Substitutions in a minibinder against UPF0102 protein E7359_03390

The surface this binder covers on UPF0102 protein E7359_03390, from Eubacteriales, consists of a helix, a strand and neighbouring loops, where hydrophobic side chains lie among charged ones. The binder is a 94-residue minibinder. Every structure and binding effect described here is computed, not measured.

Target sequence: MNNHVVGILGEKLAVKYLKKNGYKILENNYKNKIGEIDIICLDKISKETVFIEVKSRETLAYGLPSEAVDFKKQKKIRDVASLYLLINKKYDDKVRFDVLEIVDKKIYNHIKYAF

Starting binder: DEEDEEDKEKLAKEVIAIAKKIYKDIKKSGIKKANLILAAPKGEFKKGKSKNVELNPAEQAEAIANLLAHIFFEDEEEAKAQKKKIRAALKKLQ

Co-folded model of the target and the binder:
């Protein structure tokens, strides 16, 4: 299974996980002029707008998927999120950036406040 | 070469228009605080929780100018130049 197909399946699993765990999905595969964010959701408990990066692997044989998002990718995600917030007039939302790690079609870890 | 310069000037005008609209919308909202993402134009975000920071109109203009300049202009020298233009345009609305 190539990485593109694994990524698509991982994102679908992430959406299912998030809905089950008290999140409201706001955007799936959000794109604007400057880039994209895998999932944007509302944490109904904390009332935070959450920007999710989904990382998927078929196995743990290649190491853990818990590696940090590099700084260039972090900046891109923050810029895309900033534009989303401005466009949607969400000027004072509490926000959070998470990583959701999936291994072998299962949620492996949900890292809150990952960056 | 002349087409490239005309395209850049057109983009710059569009970005200023976007900046003005955003600035006016924030002022209409009555919001005096913004989340850390909008308030940290120098990339000083720390790993962890966002927080709201009170921004006066000049600081709001700076945050908007910095964000839009760096989003739409990848060249650092061009982004710096456009940031100054956007800031000046927003200052006229204060």
């Amino acid at each position: 299974m190539n990485n593109h197909v694994v990524g698509i399946l991982g994102e679908k699993l992430a959406v299912k996980y998030l809905k089950k765990n008290g999140y409201k999905i706001l955007e799936n595969n959000y794109k604007n002029k400057i880039g994209e964010i895998d999932i944007i959701c509302l944490d109904k408990i904390s009332k935070e707008t959450v920007f999710i990066e989904v990382k998927s692997r078929e196995t743990l044989a290649y190491g853990l998927p818990s590696e940090a998002v590099d700084f260039k990718k972090q900046k891109k995600i923050r810029d895309v999120a900033s534009l989303y917030l401005l466009i949607n007039k969400k000027y004072d939302d509490k926000v959070r950036f998470d990583v959701l790690e999936i291994v072998d079609k299962k949620i492996y870890n949900h890292i809150k406040y990952a960056f | 070469d002349e087409e490239d310069e005309e395209d850049k000037e057109k983009l710059a005008k569009e970005v200023i228009a976007i900046a003005k609209k955003i600035y006016k919308d924030i002022k209409k909202s009555g919001i005096k605080k913004a989340n850390l993402i909008l308030a940290a134009p120098k990339g000083e975000f720390k790993k962890g929780k966002s927080k709201n920071v009170e921004l006066n109109p000049a600081e709001q203009a700076e945050a908007i100018a910095n964000l839009l300049a760096h989003i739409f202009f990848e060249d650092e020298e061009e982004a710096k130049a456009q940031k100054k233009k956007i800031r000046a345009a927003l200052k006229k609305l204060q």

Each mutant is made from and compared with the template, meaning the best design so far. Substitutions are always in the binder, and residues belong to the binder unless marked as the target's.

1. Problem: If D25L+I26L were adopted, would it be worth keeping? Solution: No, predicted binding declines. In the template's first helix, D25 grazes target K89 and Y91, while I26 rests against target Y91. The mutant cannot be placed reliably on the target, so its contacts are unknown. Losing an acid near a lysine may matter, but this pair cannot apportion the blame.

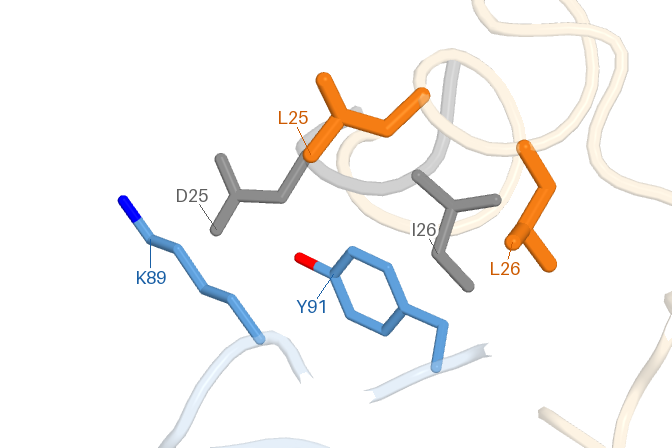
D25L+I26L is shown near target K89 and Y91, with old side chains gray, new ones orange and target residues blue. Throughout, dashed lines are the polar contacts of just the one model drawn; the text counts only contacts that most of the models share.

2. Problem: If L38G were the only difference from the template, would binding remain the same? Solution: Yes, it is predicted to stay about the same. Loop residue L38 lies against target L86 and Y91, whereas glycine only brushes target S82. Elsewhere, E14 gains a salt bridge to target K33 and F72 meets target I34, which may offset the lost hydrophobic contact.

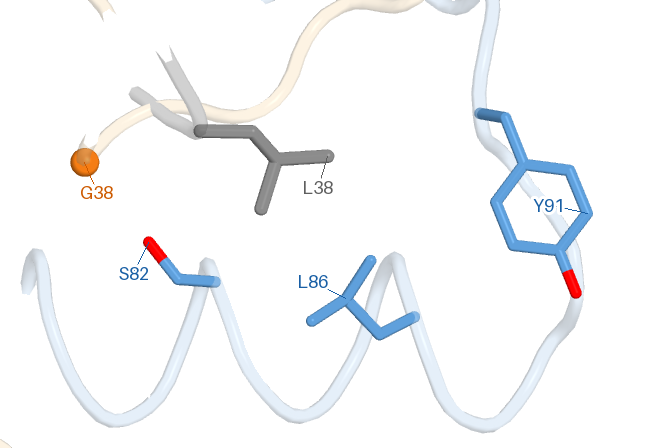
L38G is shown with target S82, L86 and Y91.

3. Problem: What's the likely effect of L38G+F45M? Solution: Likely no real change in predicted binding. Glycine again gives up target L86 and Y91, while methionine at loop position 45 leans on target R78 as phenylalanine does. L36 now reaches target L86, perhaps covering for the missing leucine, although I31 loses its contact with target D92 and N52 its hydrogen bond there.

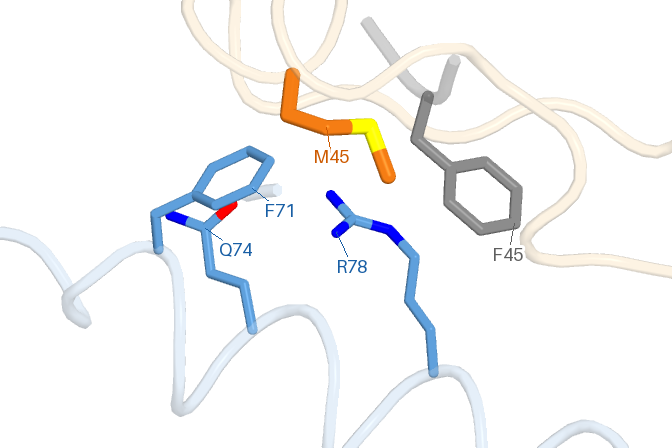
F45M is shown with target F71, Q74 and R78, the old binder laid onto the new pose.

4. Problem: Can you explain what K49L does to binding? Solution: It leaves modelled binding essentially unchanged. Loop residue K49 lies along target Y113, but leucine finds no lasting partner. The salt bridge from E14 to target K33 appears, while some contacts with target D92 and F97 go. The lysine's contact seems dispensable.

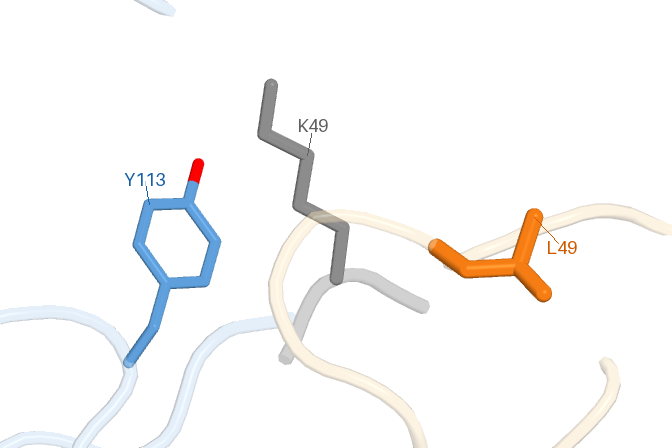
K49L is shown with target Y113.

5. Problem: How does K49E look for binding? Solution: Unremarkable, with predicted binding about level. Glutamate also lets go of target Y113, while F72 picks up target I34. Since even reversing the charge makes little difference, this loop position probably contributes little electrostatic attraction.

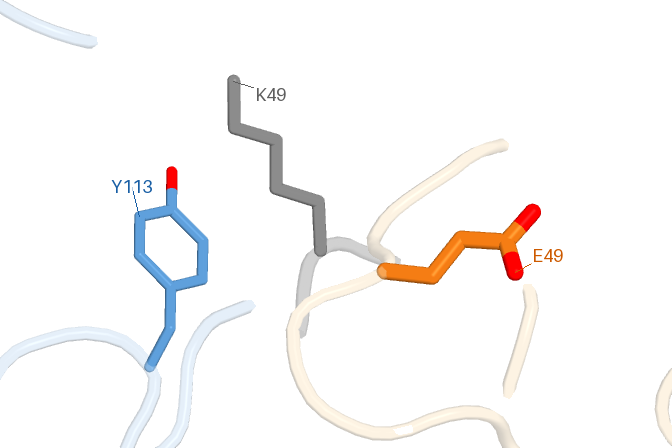
K49E is shown with target Y113.

6. Problem: What is the predicted binding consequence of F45Y+K49S? Solution: None. Tyrosine keeps the contact with target R78, adds one with target F115 and hydrogen-bonds to that residue's backbone. Serine loses target Y113. A new hydrogen bond may only repay the cost of displacing water, though the substitutions are not separated here.

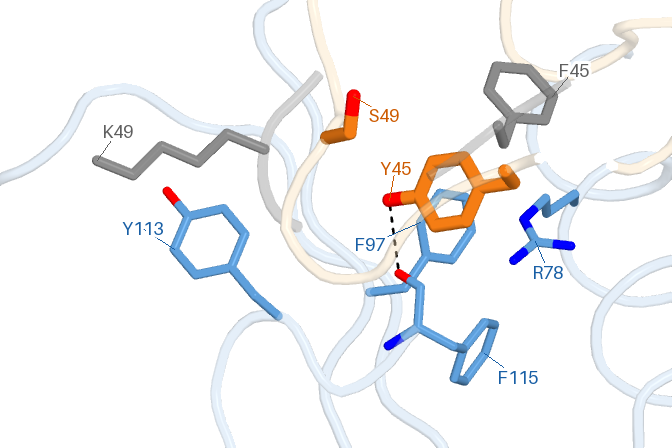
F45Y+K49S is shown with target R78, F97, Y113 and F115.

7. Problem: Would H70N be worth keeping for binding purposes? Solution: Not especially; computed binding hardly changes. H70, in the second helix, has no persistent target contact, and asparagine merely skims target K75. K49 also slips off target Y113. Position 70 appears peripheral to the interface.

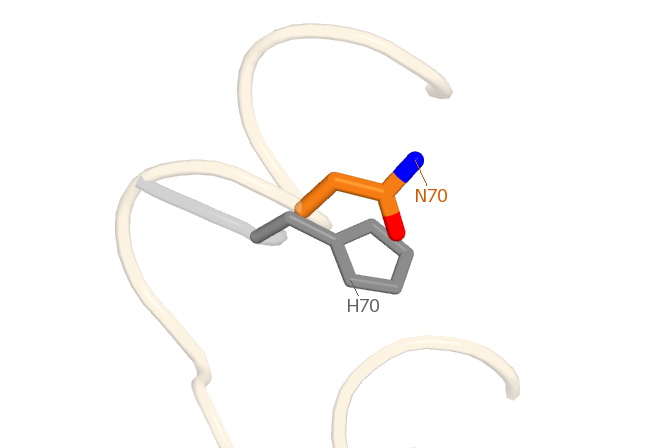
H70N is shown with no target residue close enough to be drawn.

8. Problem: If D25I were the only difference from the template, would binding remain the same? Solution: No, it is predicted to decrease. Aspartate's light contact with target K89 and Y91 gives way to a complex too uncertain to interpret. Both mutants with a hydrophobic residue at 25 fare worse, suggesting that an acid better suits a position beside the target's lysine.

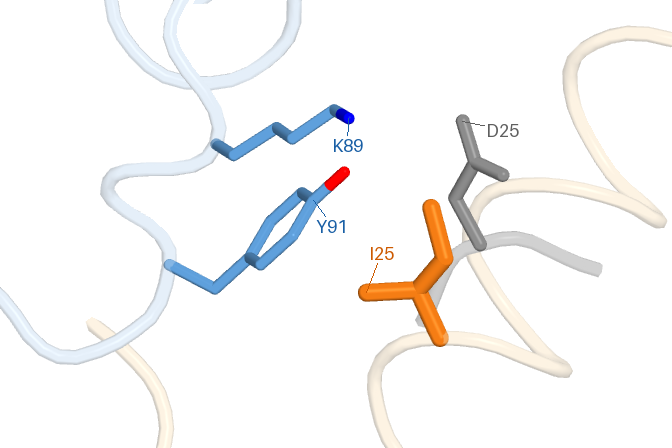
D25I is shown with target K89 and Y91.

9. Problem: What's the likely effect of I26M? Solution: Likely a gain in predicted binding. Methionine preserves isoleucine's contact with target Y91, and its backbone adds a hydrogen bond to that residue. E14 bridges to target K33, D25 settles against target K89 and L38 meets target S82, while K49 leaves target Y113. A flexible, unbranched side chain may let the first helix seat more comfortably. This mutant replaces the starting design as the template.

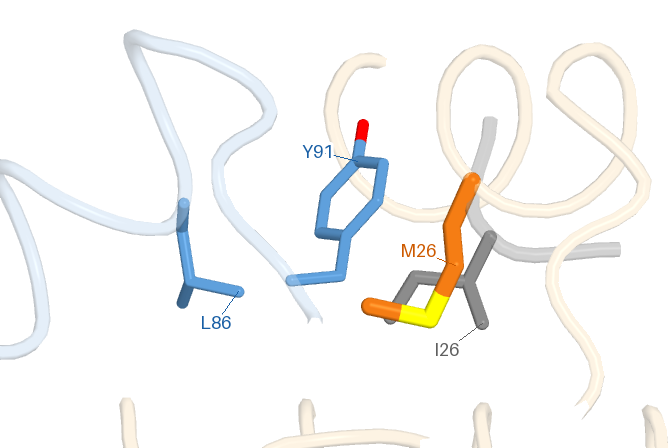
I26M is shown with target L86 and Y91.

10. Problem: What does S29Q do to binding? Solution: It impairs predicted binding. S29, in the first helix, only grazes target Y91, whereas glutamine presses against it, as do I22 and D25 in this mutant. Meanwhile, L38 loses target S82 and L85, and loop residue K47 loses target F115. The longer side chain may shift the binder toward the tyrosine at the expense of other contacts. The template keeps serine.

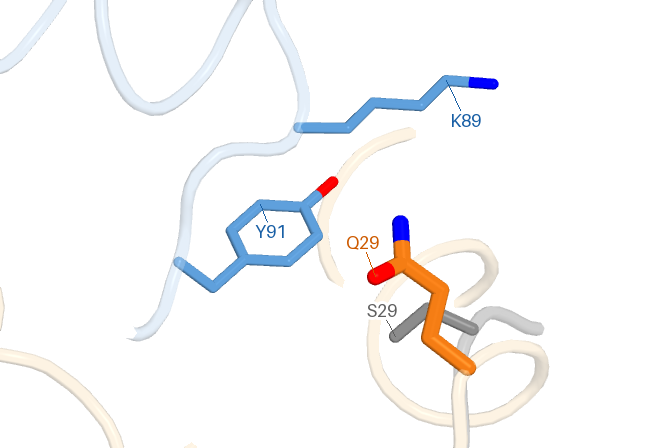
S29Q is shown with target K89 and Y91.

11. Problem: How does I31V look for binding? Solution: Unremarkable, with modelled binding much the same. Loop residue I31 touches target Y91 and D92, and the shorter valine retains only the tyrosine. Around target V95, I37 gains a contact as N35 loses its own and S50 loses a hydrogen bond. A smaller hydrophobic group seems sufficient at 31, but it is not carried forward.

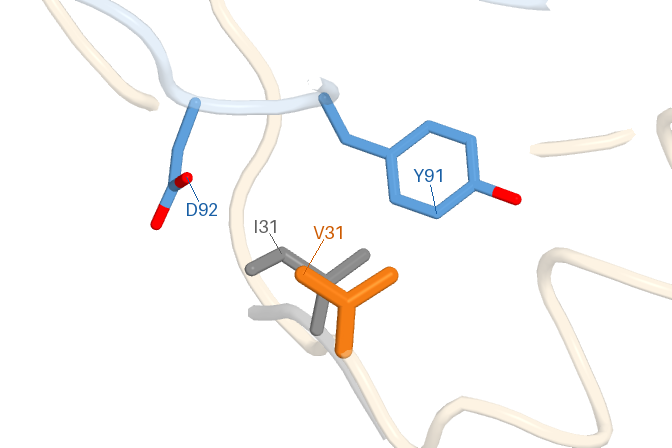
I31V is shown with target Y91 and D92.

12. Problem: Which verdict describes the predicted binding consequence of I22A? Solution: Improvement. Alanine in the first helix still touches target L86, as isoleucine does. In the second helix, L68 now reaches target L86 and I71 reaches target L83. Removing bulk plausibly lets these hydrophobic surfaces close together, and alanine also favors helical structure. The template now carries I22A+I26M.

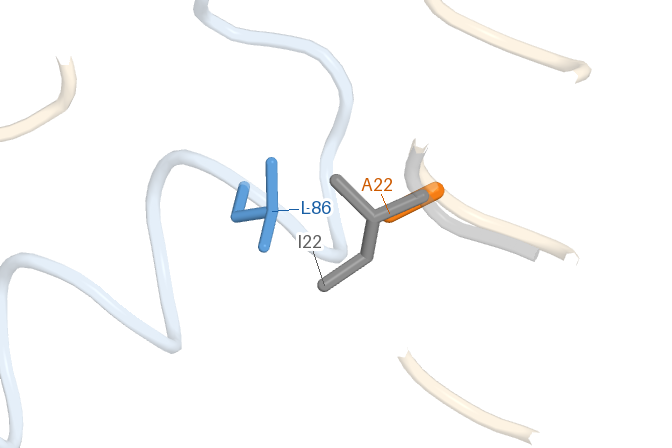
I22A is shown with target L86.

13. Problem: If E14Y+M26F were adopted, would it be worth keeping? Solution: Not especially; predicted binding scarcely moves. At position 14 in the first helix, tyrosine trades the salt bridge with target K33 for packing against that lysine. Phenylalanine keeps methionine's contact and backbone hydrogen bond with target Y91. Both positions retain their partners, which may explain the tie, and the template stands.

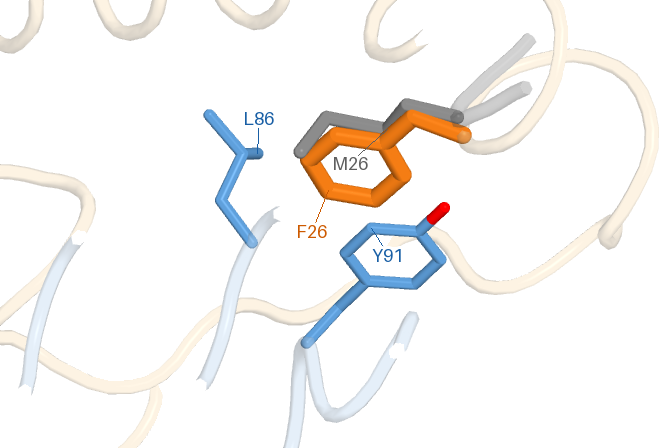
M26F is shown with target L86 and Y91.

14. Problem: With N52E as the only difference from the template, would binding remain the same? Solution: Yes, it is expected to stay about level. N52, in the second strand, sits against target D92 and hydrogen-bonds to its backbone. Glutamate keeps neither interaction, so that hydrogen bond appears to be worth little.

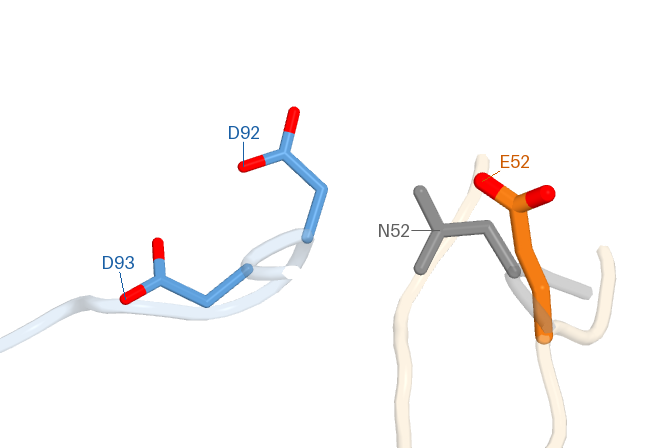
N52E is shown with target D92 and D93.

15. Problem: What's the likely effect of I31V+N52E? Solution: Likely no real change in computed binding. Valine again keeps target Y91 and loses target D92. Glutamate replaces asparagine's contacts with a negative charge close to target D92, and S29 loses its contact with target Y91. These changes look unfavorable, so the contacts do not explain the tie.

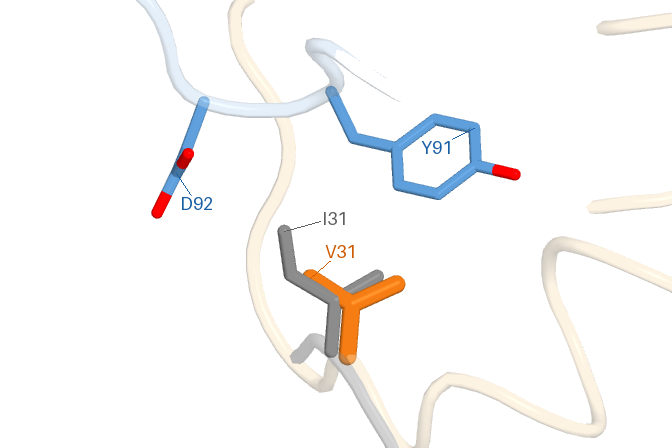
I31V is shown with target Y91 and D92.

16. Problem: Can you explain what S29D+N52I does to binding? Solution: It enhances predicted binding. Position 29 leaves target Y91 for a glancing contact with target K89, which also gains a salt bridge from D25. Isoleucine rests against target D92 without asparagine's hydrogen bond. M26 loses its backbone hydrogen bond to target Y91, and I31 loses target D92. Extra negative charge near the lysine may help, as may isoleucine's preference for strands, but neither substitution is tested alone. Both are carried forward.

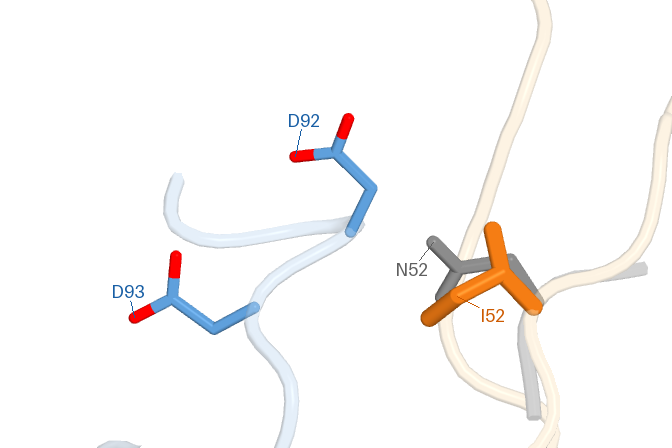
N52I is shown with target D92 and D93.

The best design overall is I22A+I26M+S29D+N52I. It is predicted to bind far better than the starting design, and its interface is modelled with confidence.

Final binder: DEEDEEDKEKLAKEVIAIAKKAYKDMKKDGIKKANLILAAPKGEFKKGKSKIVELNPAEQAEAIANLLAHIFFEDEEEAKAQKKKIRAALKKLQ

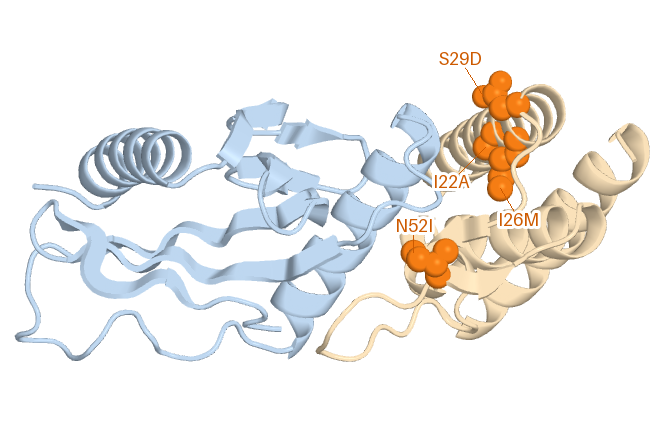
The whole final complex is shown with the target pale blue, the binder pale orange and the side chains that differ from the start as orange spheres.

What, then, does this target want from a binder? The predictions favor close hydrophobic cover of its helix: A22 and L68 on target L86, I71 and F72 on target L83, and L38 and L67 on target S82. At position 22, small alanine does better than isoleucine. Target Y91 is held by M26, I31, L38 and the backbone of N35. Methionine is favored over isoleucine at 26, with phenylalanine tolerated alongside E14Y.

Around this core, the predictions favor acids facing lysines: D25 with target K89, E14 with target K33 and E74 with target K76. The substitutions argue most clearly for D25, and D29 is favored together with I52. Positions 31, 38, 45, 49 and 70 tolerate the substitutions tried without a predicted gain. The choices to avoid are a hydrophobic replacement for D25 and glutamine at 29, where added contact with target Y91 comes with weaker predicted binding.